A tryptophan stood out on the strands of the target, a chromo domain-containing protein from Gemmatimonadota, at a site where aromatic and aliphatic side chains mingled with acidic ones. The binder was a nanobody, numbered here sequentially along its chain. Every structure and every effect on binding described below came from calculation, not experiment.

Target sequence: MKDATLGGYIREHERPPAFEGRDGDSYTVEIITELSDEGTWCAYLFFLRWEGDEPIGHVESEYLVEAATEAAVRAEVGKLTLHEVRRVLDGLVSG

Starting nanobody: QVQLQESGGGLVQPGGSLRLSCAASGDISSFILAGWYRQSPGKQRELVATIIGDRKPYHVYSVKGRFTISRENAKNAWYLQMNSLKPEDTGVYYCHAKERRRPDSWGQGTQVTVSS

Modelled complex:
Amino acid sequence: MKDATLGGYIREHERPPAFEGRDGDSYTVEIITELSDEGTWCAYLFFLRWEGDEPIGHVESEYLVEAATEAAVRAEVGKLTLHEVRRVLDGLVSG
Amino acid sequence: QVQLQESGGGLVQPGGSLRLSCAASGDISSFILAGWYRQSPGKQRELVATIIGDRKPYHVYSVKGRFTISRENAKNAWYLQMNSLKPEDTGVYYCHAKERRRPDSWGQGTQVTVSS
Repeated sequence: MKDATLGGYIREHERPPAFEGRDGDSYTVEIITELSDEGTWCAYLFFLRWEGDEPIGHVESEYLVEAATEAAVRAEVGKLTLHEVRRVLDGLVSG
Repeated sequence: QVQLQESGGGLVQPGGSLRLSCAASGDISSFILAGWYRQSPGKQRELVATIIGDRKPYHVYSVKGRFTISRENAKNAWYLQMNSLKPEDTGVYYCHAKERRRPDSWGQGTQVTVSS
């Protein structure tokens, strides 16, 4: 069974995936793109932390991808599998 | 650095309504979060409502069904419609924004007092 990718999940479900972090809380993830001062595009992951139905915080990864266009960086981050996205999240939260 | 300015606070009787407005100094289309917090005397600032991305509203349980958050990108503004106000809604209301890879931004606050 092939692991789903972040981009594939968003396209299929039309909503971000949710993860249980190592801290026991639920997180949803967004791909965030940004034009750098140097004229290149960067992308990273923004995680919104939920306790039940309440958004109680957020964490951000480092920049993961750099490329010439916004579409390119979004596509590259979207290739991350959901397992890889989970690993990024676990590196940001204390277990 | 985006600047945020609240308006629309005031004194209102229980059961009344107010509409808060947050005006931003720049384009809000890229904001990850645009929302409202409140602070009652002696308590920490708490979330009231936020819009996640461009169109995903969230309201905390204590205000769901009574308050409605909305966002108007063309005016670089978002709003909190507050209906069926209760004394426990009294506090200073702050608009809040989260831009990409920048610290959270806050307004200076507007007082809402619900009292007979």

The first mutant was K56N/K98W. Binder K56, in CDR2, had no steady contact, while K98, in CDR3, lay against the target's F46 and H58 and formed a salt bridge with its E60. Predicted affinity was lower, and the model could not place the mutant reliably. Tryptophan cannot pair with a carboxylate as lysine does, which may have mattered, though either edit could have been responsible.

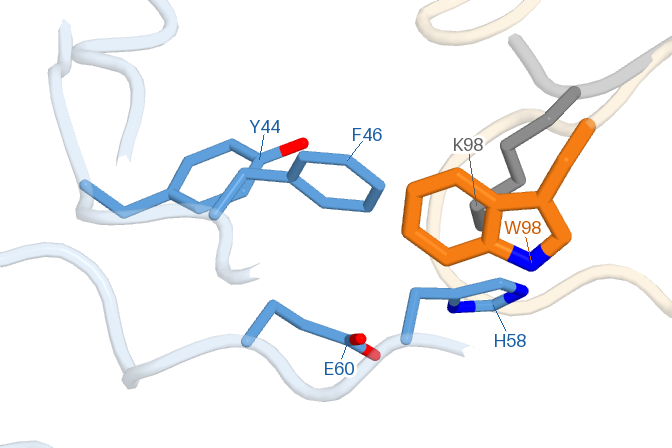
K98W near target F46, H58 and E60, with the old side chain gray, the new one orange and target residues blue. Each close-up shows one of several predicted models, with close polar atoms joined by dashes; the discussion ignores those that don't recur across predictions.

R100M/R101Q replaced two CDR3 arginines. R100 touched the target's I32 and hydrogen-bonded to its T33 backbone. R101 rested on target Y44 and Y63, hydrogen-bonded to Y44, E60 and the S61 backbone, and formed a salt bridge with E62. The calculation disfavored the pair and gave no dependable pose, so their separate effects were unknown.

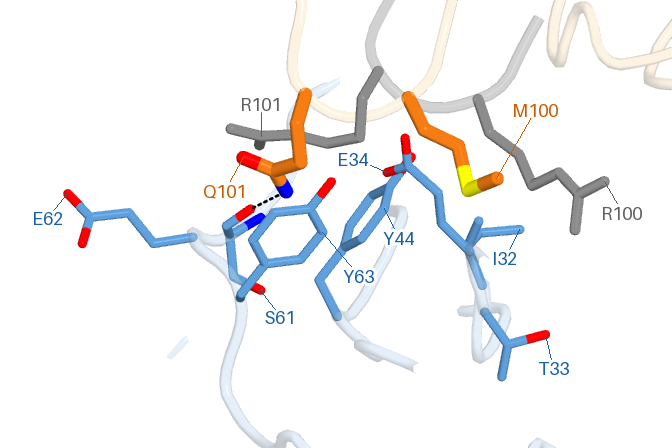
R100M and R101Q beside target I32, T33, Y44, S61, E62 and Y63.

I52P/R101T changed that same R101 along with CDR2's I52, which lay against target L48 and W50. This mutant was predicted to destabilize the complex, and its position was uncertain. Proline restricts the backbone and might have distorted CDR2, while threonine offered little reach toward the tyrosines.

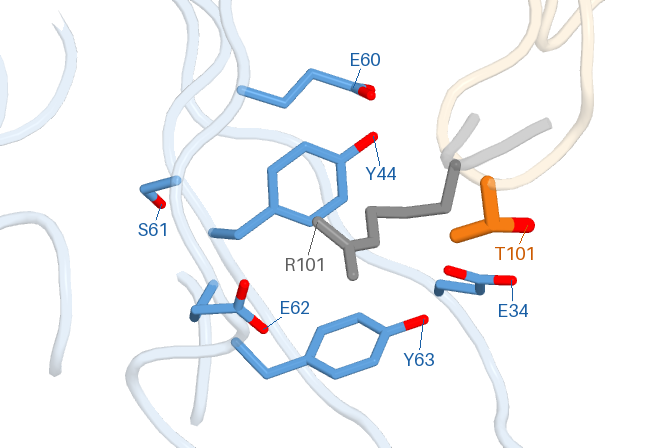
R101T, laid onto the earlier pose, near target Y44, E60, E62 and Y63.

I32K/R101L paired another replacement of R101 with an edit in CDR1, where the binder's I32 met the target's I32 and F46. Predicted affinity fell, with no trustworthy structure. A charged lysine was plausibly a poor partner for those two nonpolar residues.

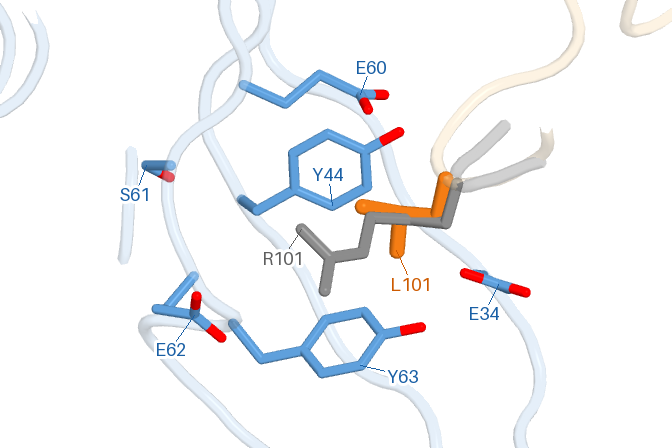
R101L, overlaid on the earlier pose, beside target Y44, E62 and Y63.

Next came Y58K/D104S. Binder Y58 lay along the target's D53, E54 and P55 and hydrogen-bonded to the D53 backbone, while D104 hydrogen-bonded to target H58. The mutant was disfavored by the calculation and did not settle into a clear pose. Despite the nearby acids, lysine may have been no substitute for a flat ring.

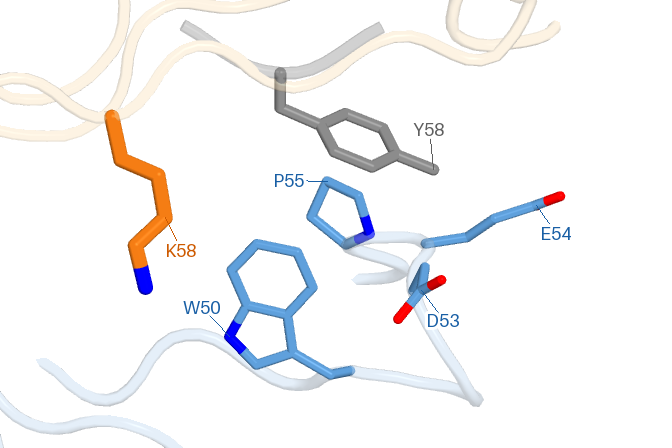
Y58K, placed on the earlier pose, near target W50, D53, E54 and P55.

I52D/K56F altered two CDR2 residues, one touching target L48 and W50 and the other without a steady partner. Predicted affinity was again lower, and the binding mode was unresolved. Burying an aspartate against leucine and tryptophan would be expected to cost energy.

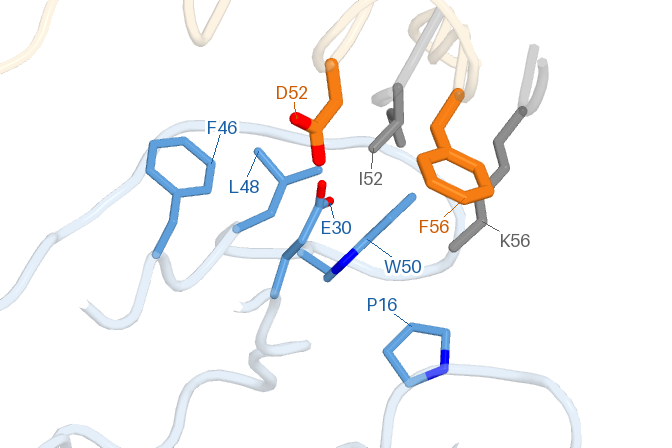
I52D and K56F with target P16, E30, F46, L48 and W50.

K56P/D104S combined an edit at the uncontacted K56 with replacement of the aspartate bonded to target H58. It was predicted to destabilize the complex and yielded no reliable arrangement. The shorter serine may have missed H58, or proline may have strained the loop.

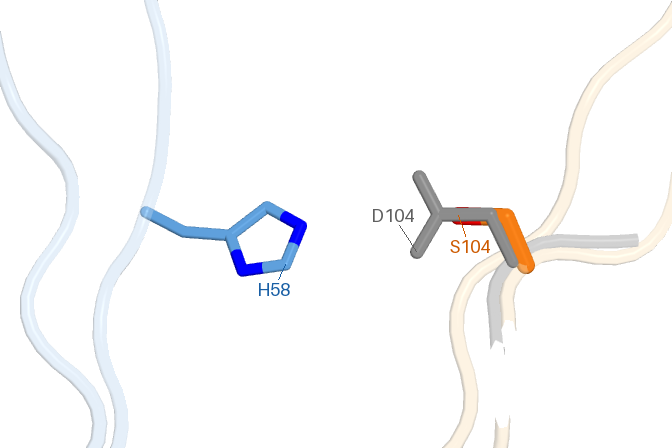
D104S, set on the earlier pose, opposite target H58.

In L33I/R100H, the CDR1 leucine had only grazed target L48 and H58, and R100 had touched target I32 and the T33 backbone. Predicted affinity was much higher, and this became the best design so far. I33 now lay against target H58, while H100 met target I32 and E34 and hydrogen-bonded to Y44.

The contacts shifted elsewhere too. Binder L47 reached target E54, I52 traded W50 for P55, and R55 came to rest on W50, although Y58 lost its bond to the D53 backbone. The two compact side chains probably let the whole face sit better, but neither could be credited alone.

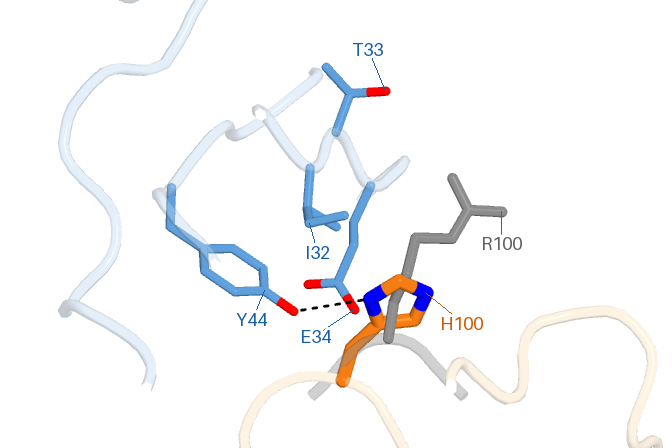
R100H among target I32, T33, E34 and Y44.

Built on that design, I33W/R102A replaced the new isoleucine on target H58 and an arginine that only brushed target E60. The calculation strongly disfavored it and could not locate the binder with confidence. Tryptophan was probably too large for a spot that had accommodated leucine and isoleucine.

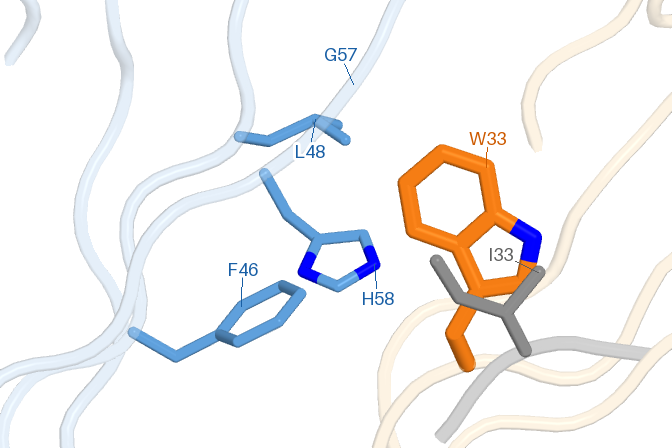
I33W near target F46, L48, G57 and H58.

I32M/R55Y changed the isoleucine on target F46 and the CDR2 arginine that lay on W50 while forming a salt bridge with target E30. Predicted affinity dropped sharply, and no firm pose emerged. Tyrosine might stack on a tryptophan, but it could not supply the charge that had matched E30.

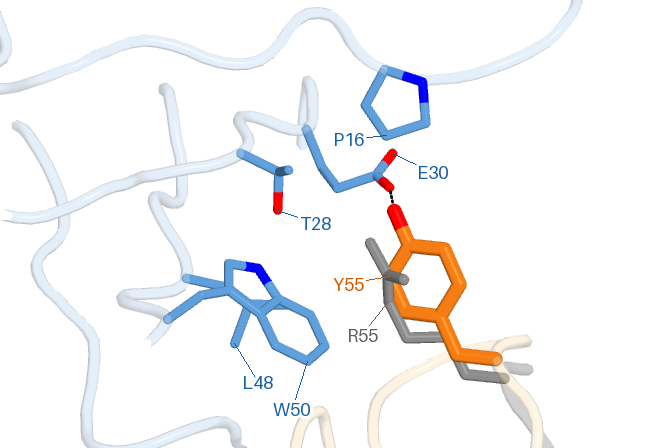
R55Y beside target P16, T28, E30, L48 and W50.

Y58R/D104L revisited the tyrosine along target D53, E54 and P55, now hydrogen-bonded to E54, and the aspartate bonded to target H58. It was predicted to destabilize the complex greatly, leaving the pose in doubt. A leucine side chain cannot hydrogen-bond, and arginine may have covered P55 less well than a ring.

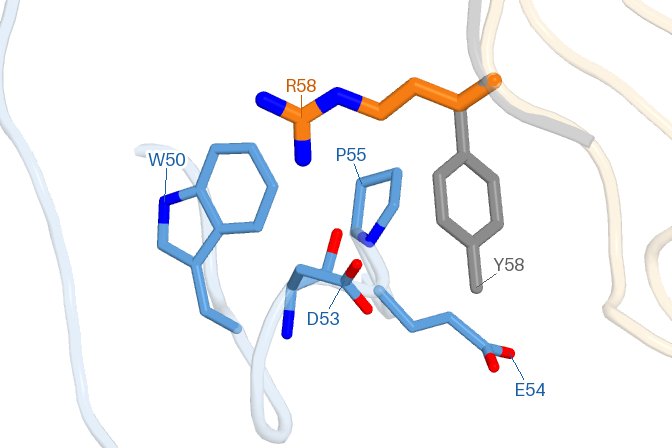
Y58R, laid onto the earlier pose, near target D53, E54 and P55.

G53A/R101H added a methyl group at a CDR2 glycine with no steady contact. It also replaced the arginine that spanned target Y44, E60, E62 and Y63, bonded to E60 and S61, and paired with the charge of E62. The calculation favored this mutant, which became the best design so far. H101 kept the contacts with Y44, E60, S61 and Y63 and added a hydrogen bond to Y63, while the E62 salt bridge disappeared. That bridge was evidently dispensable. A53 still had no steady partner, so any benefit from it was presumably indirect.

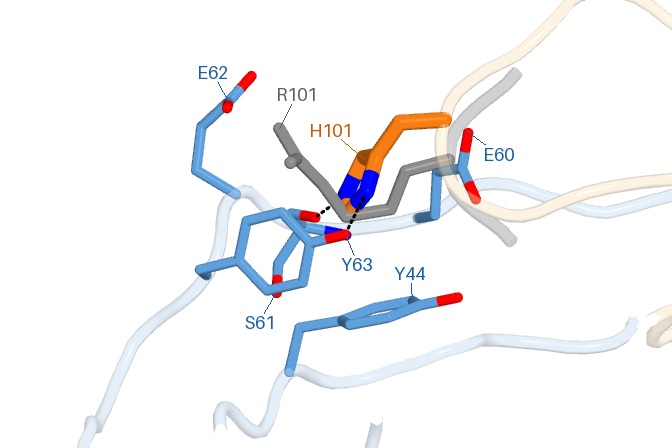
R101H among target Y44, E60, S61, E62 and Y63.

R55T/H101R restored the arginine in place of the histidine on target Y44 and Y63. It also replaced R55, which at this stage touched target L48 and W50, hydrogen-bonded to T28 and paired with E30. Predicted affinity was far lower, without a credible pose. Since R101 had been compatible with well-defined complexes earlier, the loss of R55 was the likelier main cause.

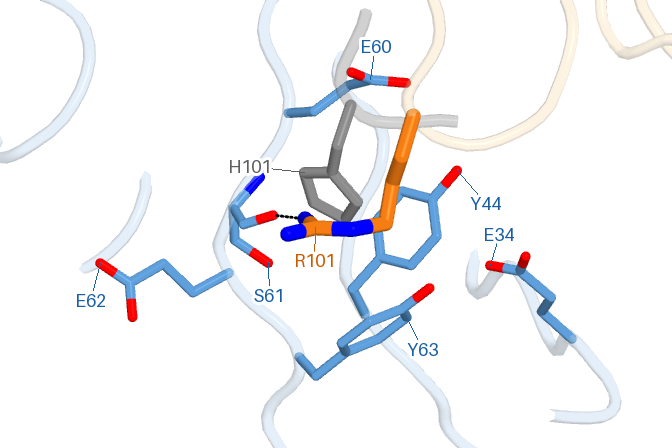
H101R near target E34, Y44, E60, S61, E62 and Y63.

S30R/H101G lengthened a CDR1 serine that had no steady contact and removed the side chain lying on target Y44, E60 and Y63. The pair was predicted to stabilize the complex and was carried forward as the best design so far. R30 lay against target E34, hydrogen-bonded to the L35 backbone and formed a salt bridge with D37. G101 kept only its backbone hydrogen bond to E60.

Meanwhile, the binder's I32 regained the target's I32, and I33 reached target F46, which K98 left. H100 gave up E34 and its hydrogen bond to Y44, and now touched E60. The new foothold at the acidic edge may have outweighed the lost histidine contacts, or glycine may have let CDR3 settle differently.

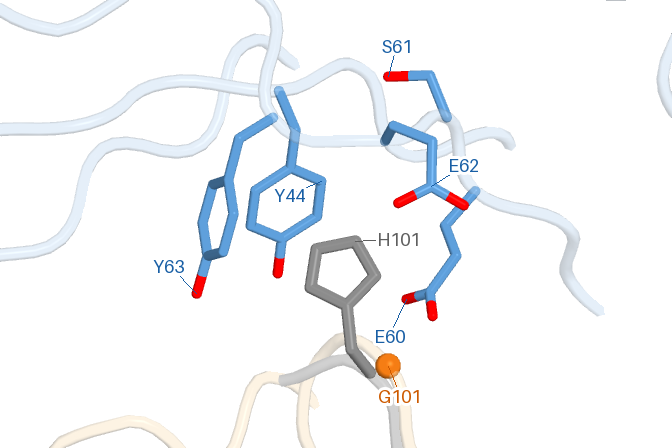
H101G beside target Y44, E60, S61, E62 and Y63.

A53G/R55G removed an alanine that just skimmed target I32 and the arginine engaging target E30, L48 and W50. Predicted affinity was lower. Neither glycine made a steady contact. Losing both the salt bridge and the cover over W50 was the simplest explanation, although extra loop flexibility could have contributed.

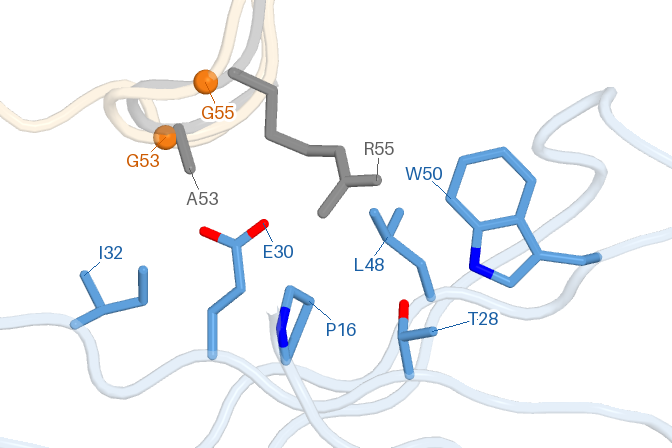
A53G and R55G with target T28, E30, I32, L48 and W50.

R30W/Y58R replaced the arginine reaching target E34, L35 and D37, together with the tyrosine along D53, E54 and P55. The calculation heavily disfavored the mutant and found no convincing placement. Tryptophan could not preserve the D37 salt bridge, so contacts at two separate parts of the site were probably weakened.

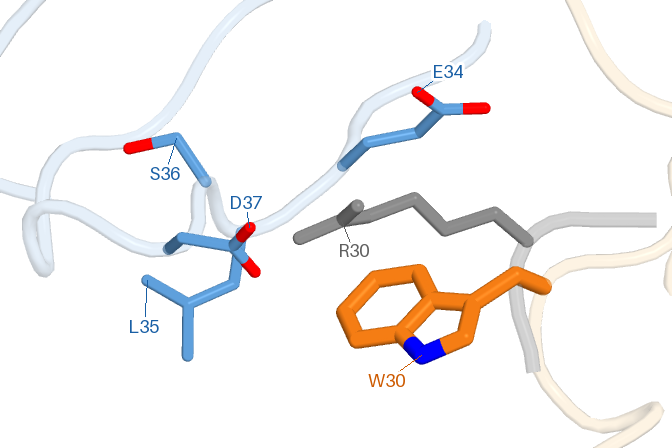
R30W near target E34, L35, S36 and D37.

G101T/D104N changed the glycine whose backbone bonded to target E60 and the aspartate bonded to target H58. Predicted affinity was much lower, and the pose was indeterminate. A branched threonine may have disturbed the loop backbone, and neutral asparagine may have been a weaker partner for histidine.

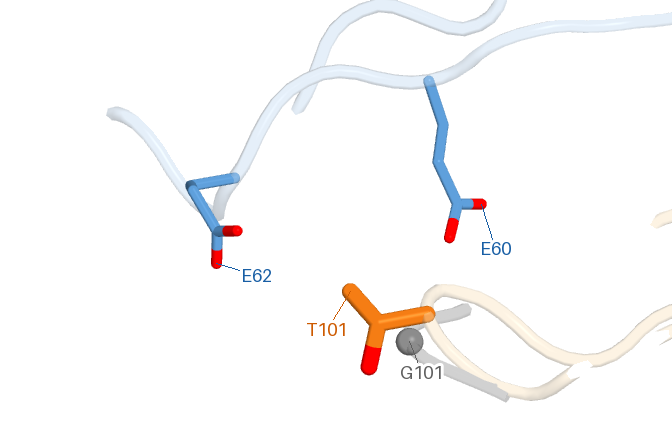
G101T, overlaid on the earlier pose, near target E60 and E62.

I32L/G101K swapped the isoleucine on target I32 and F46 for its isomer and put a long side chain on the glycine bonded to E60. A large destabilization of the complex was predicted. L32 kept F46 but lost target I32. K101 kept the E60 bond, reached Y44 and Y63 and bonded to the S61 backbone, and K98 gained packing against F46 and E60. However, R30 lost E34, L35 and D37, bonding instead to the target's T33 backbone. The gains in CDR3 apparently could not pay for the disruption in CDR1.

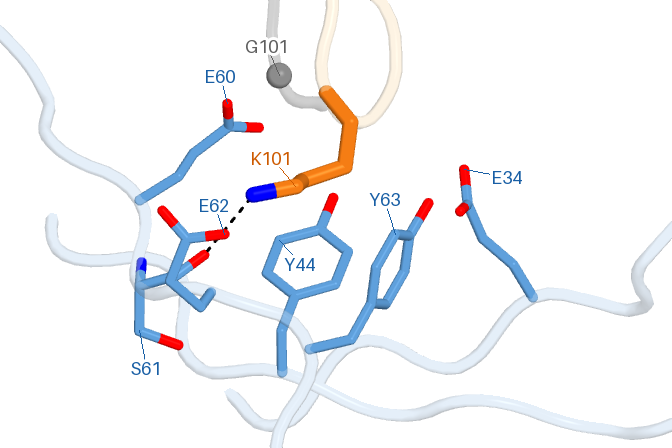
G101K among target E34, Y44, E60, S61, E62 and Y63.

I33T/Y58R replaced the isoleucine on target F46 and H58 and the tyrosine along D53, E54 and P55. It was strongly disfavored by the calculation, with no well-defined complex. Threonine kept the branching but offered less nonpolar surface. Every mutant lacking Y58 had fared poorly, though always alongside a second edit.

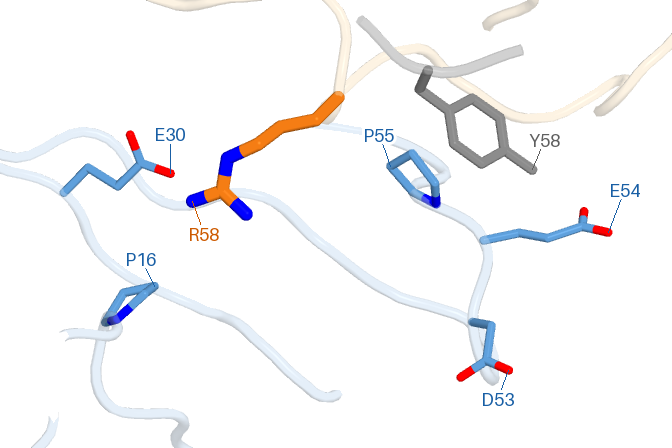
Y58R with target P16, E30, D53, E54 and P55.

The best design overall was the one reached with S30R/H101G, differing from the start by S30R/L33I/G53A/R100H/R101G. Its predicted affinity was far higher than that of the starting nanobody, and its interface was modelled with confidence. In that model, H100 lay against target Y44, E60, E62 and Y63 and bonded to the S61 backbone, occupying much of the surface once covered by R101.

Final nanobody: QVQLQESGGGLVQPGGSLRLSCAASGDISRFIIAGWYRQSPGKQRELVATIIADRKPYHVYSVKGRFTISRENAKNAWYLQMNSLKPEDTGVYYCHAKEHGRPDSWGQGTQVTVSS

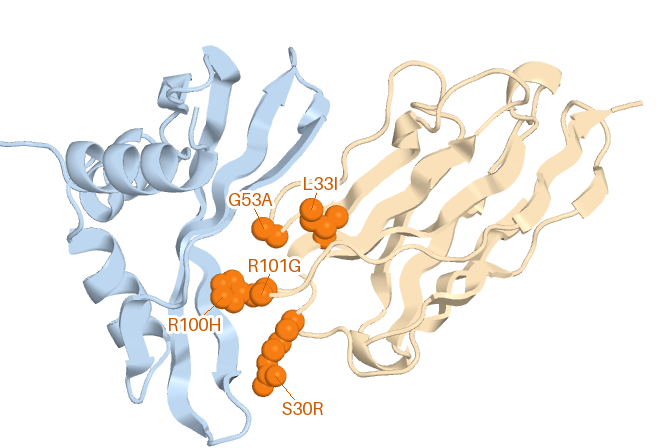
The final complex, with the target pale blue, the binder pale orange and side chains that differ from the start as orange spheres.

For this target, the predictions favored a nonpolar center ringed by well-placed charges. In the center, binder I32 and I33 covered target I32, F46 and H58, while I52, Y58 and the framework residue L47 covered L48 and the stretch from D53 to P55. Around them, R30 paired with target D37, R55 with E30 while lying on W50, and K98 with E60, and D104 hydrogen-bonded to H58. In CDR3, the preferred combination was histidine at 100 against the target's tyrosines and glycine at 101, keeping a backbone bond to E60.

The calculations argued against charged, polar or oversized replacements for the central isoleucines, and against giving up Y58, D104 or the basic residues at 30, 55 and 98. Positive charge alone was not rewarded, since mutants that introduced it at 32, 58 or 101 all had lower predicted affinity. Because every edit came with a partner, these preferences remained inferences about individual positions.